# Interface mutations in a minibinder directed at an RNA-binding protein

The starting design is a helical minibinder of 85 residues, modelled against an RNA-binding protein, or possibly one domain of it, from an unclassified member of Candidatus Aminicenantes. All structures and binding effects described here are computed predictions, not experimental measurements.

Target sequence: MAYLIDGNNLLGRIAPHELREKGGRDGLVVRLLAFQRVTRARIHLVFDGNPEPTPTDVPVNPKFTIHYPGAGGSADDVIRDMIERQADRRRFFVVSSDRAIREMAKKRGLEAVTSDAFARELKATIKEGKKMRELEKRTEIPSSLEVKLWDEVFKSKP

Starting design: SREEAREILQNAVLVALDFGPVPPESFRRAARRAARELASGEYSPATVAMRLLRILAAAQEPGVDDAEDPDTALRWLDEILLEDQ

Backbone model:
């Protein structure tokens, strides 16, 4: 499963006070890494503006990539290009507040989620991950059951 | 809130430990640094959490036999955060 995320817009929904702070992207990255730990999803995170230096003290994570536009481009341009290039359409979620982008994703057979809806899913998934760890420690829950429980929580959200 | 700060730091620890083992003394030293950074108010909890993640990632040592398991690491973090009010 994979997510393509408009990072600036999402950060504004989950932690608007962090959007203005130096290092405000850090909070979103930590939360998305925690989400990835629970879901095992591939994450494509797109930011406007200049690339951040890749910290040499952060381990390489091939399933988590951060993207920036080229000169004269926008985060939306990167997102549209990635939607057009997707070969595996199953369980690929595009997270954007832009209706035109969400409609483009749907026409390509991708899933589309608003930033508000994903912000709620992100918070709930991180909390539920703690609950699933507690259940595993008590009962040794099989991997297939864990995935099924996660899917039920994820799909029951408005 | 203090609970939100605790949660994001816990998430940073769990993420870092998924990448590799960390020696127990290196873990405790990094957690104490994070607690001091929170108490100082110089950085937001989210920034402290990312800094903690980066420090733990840099402290990884392959083949560490006595590396903390995630639950023990989280208990150490909670204890350290309480000590540094």
């Amino acid at each position: 499963m994979a997510y393509l995320i408009d990072g600036n817009n999402l950060l504004g929904r989950i932690a608007p006070h962090e959007l203005r702070e130096k290092g405000g992207r850090d909070g979103l990255v930590v939360r998305l890494l925690a989400f990835q730990r629970v879901t095992r999803a591939r994450i494509h995170l797109v930011f406007d503006g200049n690339p951040e230096p890749t910290p040499t003290d952060v381990p390489v994570n091939p399933k988590f990539t951060i993207h920036y536009p080229g000169a004269g481009g926008s985060a939306d341009d990167v997102i549209r290009d990635m939607i057009e290039r997707q070969a595996d359409r199953r369980r690929f979620f595009v997270v954007s507040s832009d209706r035109a982008i969400r409609e483009m994703a749907k026409k390509r057979g991708l899933e589309a989620v608003t930033s508000d809806a994903f912000a709620r899913e992100l918070k709930a998934t991180i909390k539920e991950g703690k609950k699933m760890r507690e259940l595993e420690k008590r009962t040794e829950i099989p991997s297939s059951l864990e995935v099924k429980l996660w899917d039920e929580v994820f799909k029951s959200k408005p | 809130s203090r609970e939100e700060a605790r949660e994001i730091l816990q998430n940073a620890v769990l993420v870092a430990l998924d990448f590799g083992p960390v020696p127990p003394e290196s873990f405790r030293r990094a957690a104490r640094r994070a607690a001091r950074e929170l108490a100082s108010g110089e950085y937001s909890p989210a920034t402290v959490a990312m800094r903690l993640l980066r420090i733990l990632a840099a402290a990884q040592e392959p083949g560490v036999d006595d590396a903390e398991d995630p639950d023990t690491a989280l208990r150490w973090l909670d204890e350290i955060l309480l000590e540094d009010q």

The binder meets the target mainly through its first and third helices. Along helix 1, Ile8, Asn11, Val15 and Phe19 rest on the target's Val30, Ala34, Leu33 and Pro59, respectively. The binder's Leu14 and Asp18 both lie against target Arg37, with which the aspartate forms a salt bridge. From helix 3, Met50 covers the target's Asp26, Val29 and Val30, while Arg54 and Ala57 meet a target loop at Asp57 and Pro59. Asp71 of binder helix 4 pairs with target Arg133, and binder Arg6 sits near the like charge of target Lys130.

Each round mutates the incumbent, the best design so far, and is judged against it.

## 1. L14A

Predicted engagement of the target by the L14A variant wanes. Leu14, on binder helix 1, lies against target Arg37, which alanine hardly reaches. The aliphatic stem of an arginine offers a useful packing surface, and the shorter side chain probably leaves it uncovered. Leucine is retained.

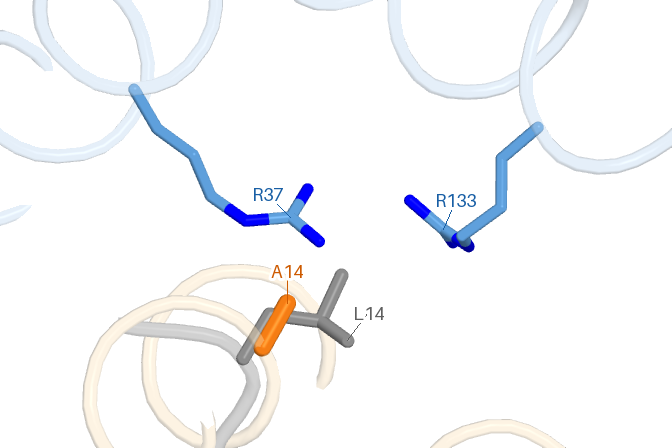
L14A beside target Arg37 and Arg133, with the old side chain in gray, the new one in orange and target residues in blue. Dashes in these pictures mark polar contacts in a single prediction; some don't hold up in repeat predictions, and the text doesn't count them.

## 2. V15L

In terms of predicted binding, V15L is a large step backward from the incumbent. Val15 of binder helix 1 sits on target Leu33. Leucine keeps this contact and extends to target Arg37, which loses its packing with binder Asp18. Elsewhere, binder Glu7 gains a salt bridge to target Lys130 and binder Leu14 meets target Arg133, but these do not compensate. The longer side chain may crowd a closely fitted site, and it is not kept.

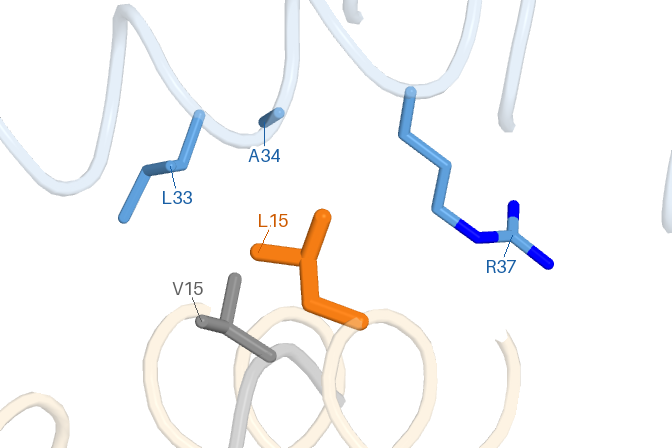
V15L with target Leu33, Ala34 and Arg37.

## 3. R54Y+A57I+Q60Y

The R54Y+A57I+Q60Y change is predicted to hurt binding severely. In the incumbent, Arg54 and Ala57 of helix 3 contact the target's Asp57 and Pro59, while Gln60, in a binder loop, has no consistent partner. The variant cannot be placed reliably on the target and is set aside. Added bulk against the target loop is a possible cause, but no single mutation can be blamed.

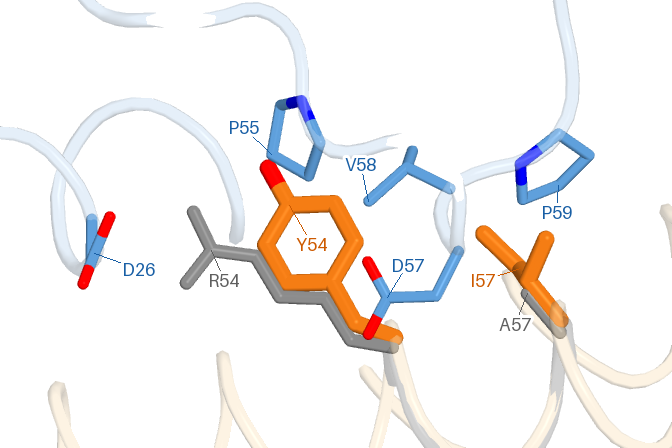
R54Y and A57I, overlaid on the earlier design's pose, near target Asp57, Val58 and Pro59.

## 4. F19Y+L53P+I55V

F19Y+L53P+I55V likely disfavors complex formation, by a wide computed margin. Beforehand, binder Phe19 rests on target Pro59, and on binder helix 3 Leu53 grazes target Leu33 while Ile55 makes no lasting target contact. The variant yields no dependable bound arrangement. Proline lacks the amide hydrogen that a helix needs and may distort helix 3, although its effect cannot be separated from those of the other mutations. The starting design remains the incumbent.

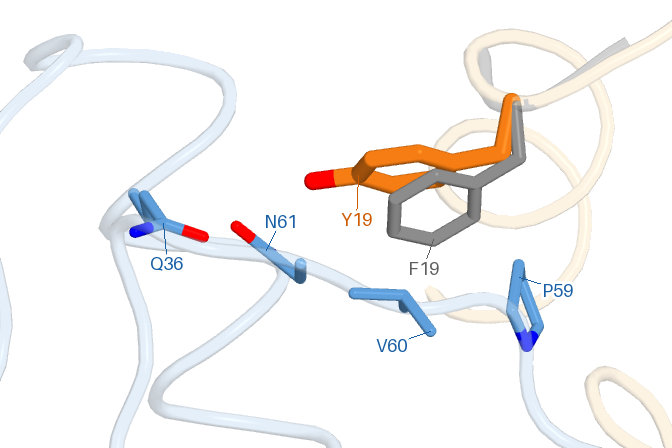
F19Y, overlaid on the earlier design's pose, with target Gln36, Pro59, Val60 and Asn61.

## 5. A49G

Modelled binding to the target drops with A49G. Alanine and glycine alike only brush target Val30 from this helix 3 position, but the variant also loses the packing of binder Ile8 on that valine. Glycine favors helices less than alanine does, so removing the methyl group may loosen the local structure. Alanine stays.

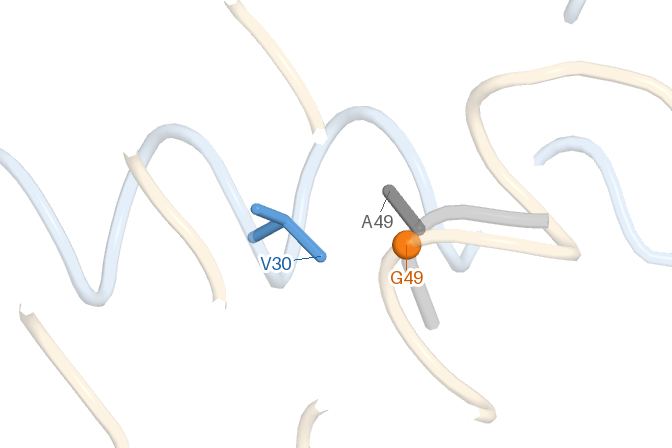
A49G opposite target Val30.

## 6. A46L

The prediction for A46L amounts to a major setback. Ala46, on binder helix 3, lightly touches the target's Glu18, Asp26 and Gly27, and with leucine the binder has no well-defined placement. The helix plausibly passes too close to the target here to admit a large hydrophobic group. The mutation is discarded.

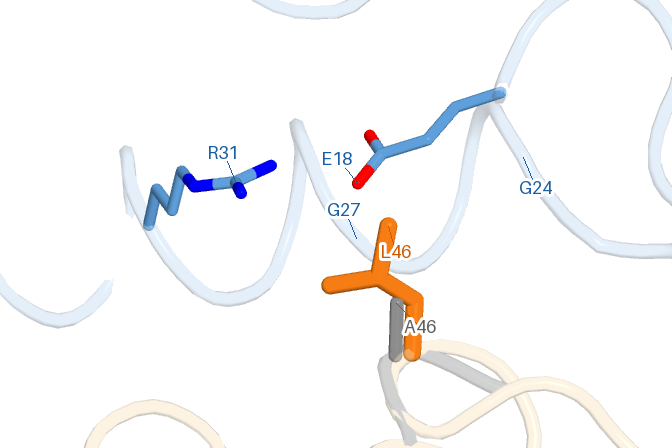
A46L among target Glu18, Gly24, Gly27 and Arg31.

## 7. I8L

Engagement of the target by the I8L variant is predicted to intensify. Ile8 of binder helix 1 contacts target Val30, whereas leucine lies against both Val30 and the adjacent Arg31. Moving the branch one carbon away from the backbone seems to spread the same hydrophobic volume over more of the target helix, and leucine is also the better helix former. The I8L variant becomes the incumbent.

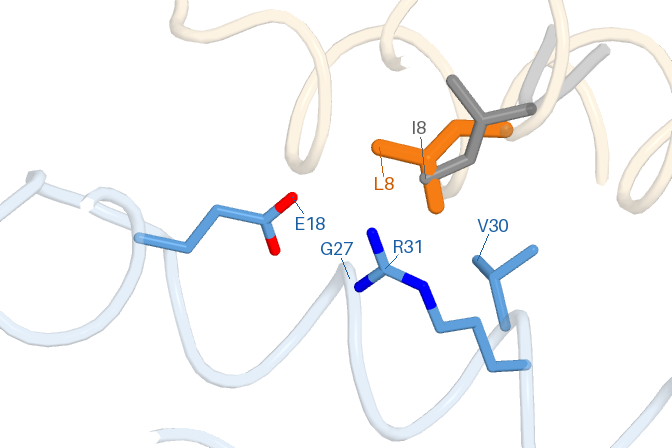
I8L with target Glu18, Gly27, Val30 and Arg31.

## 8. A12I+V15K+R54H

In computed binding, A12I+V15K+R54H falls far behind the incumbent. Before mutation, binder Ala12 skims target Val30, binder Val15 sits on target Leu33 and Ala34, and binder Arg54 lies along target Asp57. No trustworthy complex emerges afterward. Placing a charged lysine on a hydrophobic patch is a plausible cost, consistent with the poor tolerance of leucine there, but the other mutations may contribute. None is carried forward.

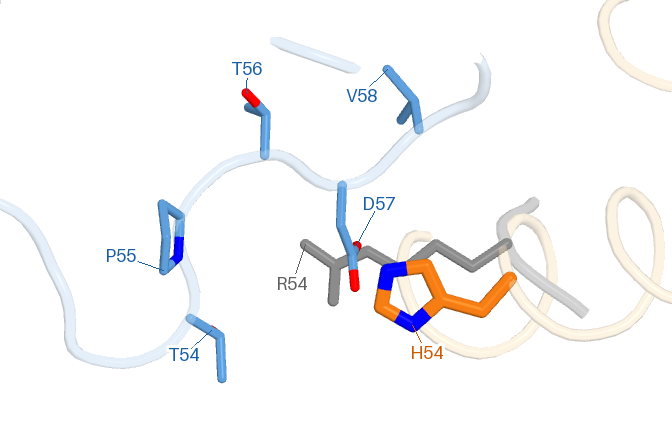
R54H, overlaid on the earlier design's pose, beside the target segment from Thr54 to Val58.

## 9. F19W

The F19W change is expected to help binding greatly. Phe19 of binder helix 1 rests on target Pro59, and tryptophan keeps that contact while reaching target Leu33. The larger indole ring thus spans a target loop and helix, probably filling the space between them more completely. Binder Asp18 also trades its salt bridge with target Arg37 for one with Arg40, and binder Arg54 ceases to lie against target Asp57. F19W joins I8L in the incumbent.

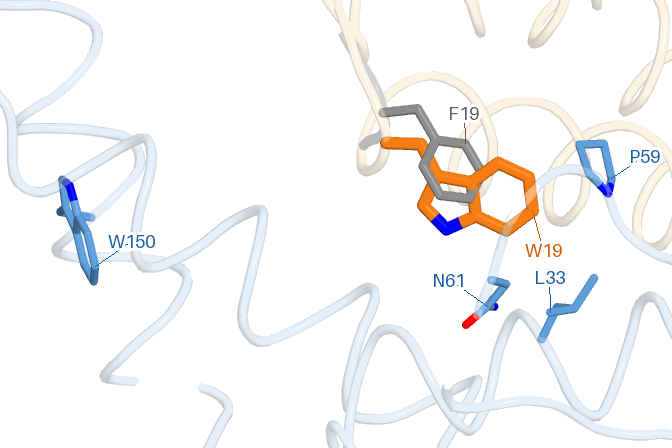
F19W with target Leu33, Pro59, Asn61 and Trp150.

## 10. L74M

According to the model, L74M likely leaves complex formation unaffected. Neither leucine nor methionine holds a persistent target contact from this position on binder helix 4, so exchanging these similar hydrophobic residues presumably matters little to the interface. The incumbent keeps leucine.

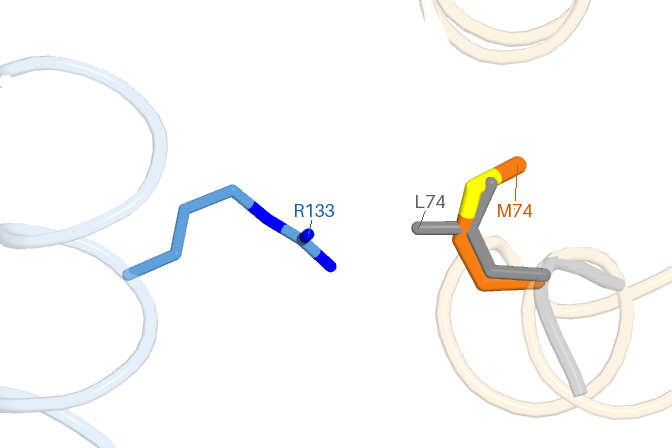
L74M shown with target Arg133.

## 11. A46G+A57V+E68I

Given A46G+A57V+E68I, predicted binding rises. In the incumbent, Ala46 now rests on target Asp26, whereas glycine only grazes the target's Gly23, Asp26 and Gly27. Valine at binder position 57 preserves the contact with target Pro59 and offers more hydrophobic surface. Binder loop position 68 has no regular partner as either glutamate or isoleucine.

Nearby, binder Leu8 gains contact with target Gly27, and binder Ala49 settles onto target Val30. Glycine may permit a closer approach, which would fit the result with leucine in round 6, but no variant isolates its contribution. All three mutations enter the incumbent.

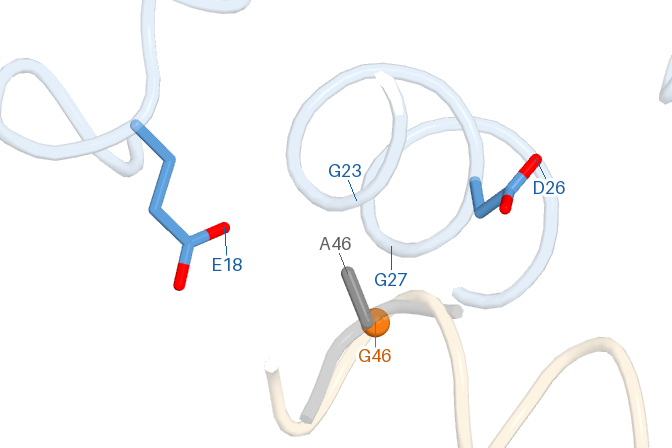
A46G facing target Glu18, Gly23, Asp26 and Gly27.

## 12. L74V

In sum, L74V is predicted to be a neutral change. Binder Leu74 now makes a marginal contact with target Arg133, which the shorter valine loses. As with methionine, the result suggests that this helix 4 position contributes little to the interface. The incumbent stands.

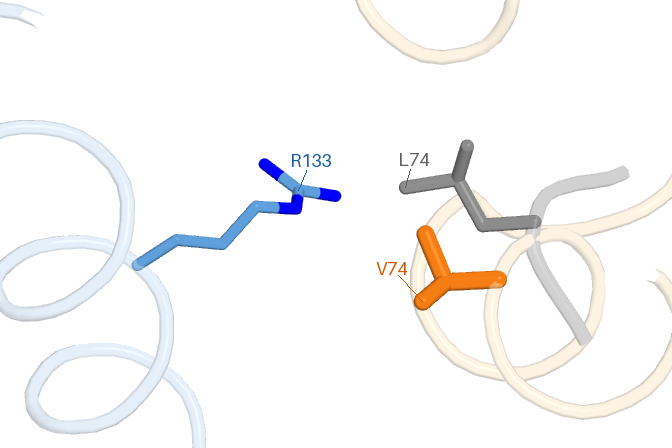
L74V shown with target Arg133.

## 13. L53I

Modelled engagement of the target by the L53I variant persists essentially unchanged. Leu53 of binder helix 3 just reaches target Leu33, while isoleucine lies against target Pro59. Binder Met50 gains contact with target Val58, but binder Asn11 loses a hydrogen bond to target Lys130. These gains and losses may offset one another, and the mutation is not adopted.

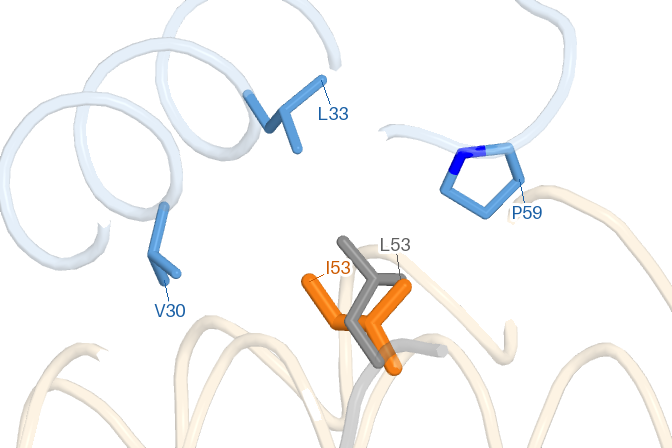
L53I with target Val30, Leu33 and Pro59.

## 14. T47F

For predicted binding, T47F is neither a gain nor a loss relative to the incumbent. Both side chains only skim the target's Gly23 and Asp26 from binder helix 3, so the aromatic ring apparently finds no pocket. A new hydrogen bond from binder Ser44 to the backbone of target Lys22 brings no evident benefit. Threonine is retained.

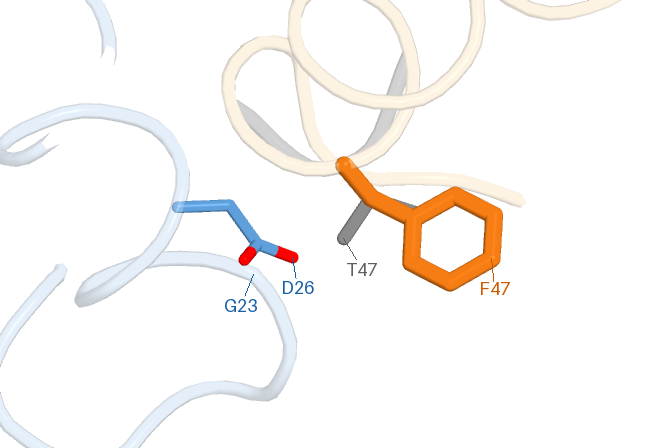
T47F beside target Gly23 and Asp26.

## 15. N11D

The N11D change is computed to be about neutral for binding. Both residues sit on target Ala34 from binder helix 1, and the hydrogen bond to target Lys130 becomes a salt bridge. The greater cost of stripping water from a charged group may cancel the added attraction. Asparagine stays.

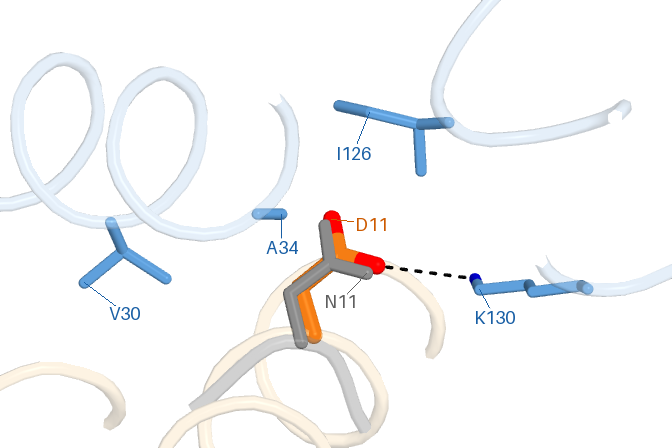
N11D with target Val30, Ala34, Ile126 and Lys130.

## 16. L8R

L8R is predicted to disfavor complex formation strongly. Binder Leu8 covers the target's Gly27, Val30 and Arg31. Arginine gives up this packing and forms a salt bridge with target Glu18, while bringing its positive charge near target Arg31, and the binder shifts on the target. Lost hydrophobic contact and repulsion probably outweigh the new ion pair, and leucine is kept.

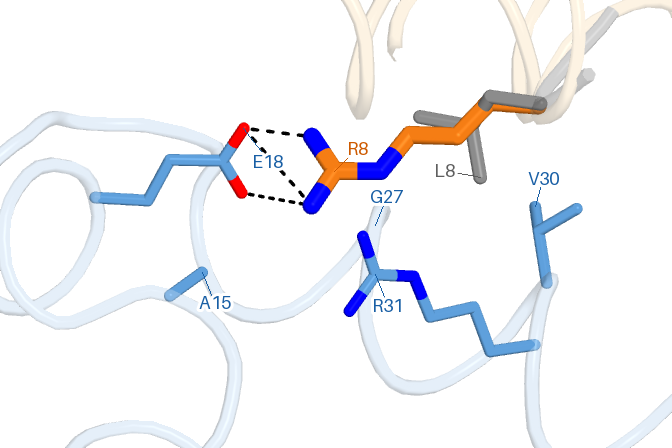
L8R among target Glu18, Gly27, Val30 and Arg31.

## The resulting design

The best design overall is that of round 11, which carries I8L+F19W+A46G+A57V+E68I. Its predicted binding is far better than that of the start, and its interface is modelled with confidence.

Final design: SREEARELLQNAVLVALDWGPVPPESFRRAARRAARELASGEYSPGTVAMRLLRILVAAQEPGVDDAIDPDTALRWLDEILLEDQ

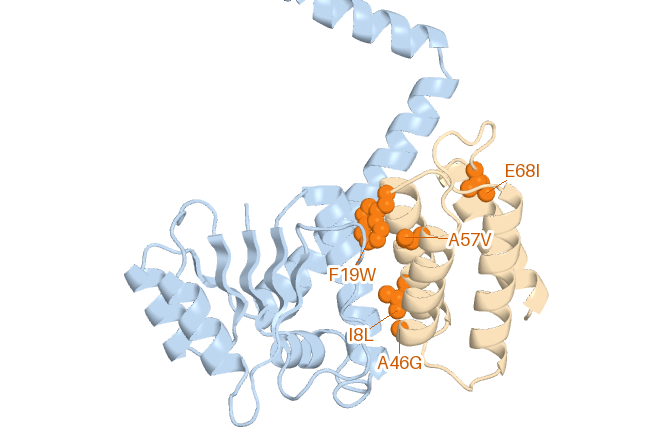
The whole final complex, with the target in pale blue, the binder in pale orange and side chains that differ from the start as orange spheres.

## What the target asks of a binder

The predictions favor closely fitted hydrophobic side chains along the target helix from Gly27 to Arg37 and on the neighboring loop. On binder helix 1, this means leucine at position 8 over target Gly27, Val30 and Arg31, leucine at 14 against target Arg37 and Lys130, and a compact valine at 15 on target Leu33 and Ala34. Tryptophan at 19 gives the largest predicted gain, and in the final model it contacts target Leu33 and Asn61.

On binder helix 3, Ala49 meets target Val30, and Met50 covers target Asp26, Val29 and Val30. Glycine at 46 and valine at 57 are favored, though only as a set with E68I. Polar contacts border this core: binder Gln10 and Asn11 hydrogen-bond to target Lys130, while binder Asp18 and Asp71 pair with target Arg40 and Arg133, respectively. The mutations tried at binder positions 11, 47 and 74, and isoleucine at 53, are tolerated without predicted benefit.

The predictions argue against arginine at binder position 8, longer side chains at 15, bulk at 46, and trimming Leu14 or Ala49. Proline within helix 3 is also suspect, although it appears only in combination. An added salt bridge is not expected to repay the loss of well-fitted packing on this surface.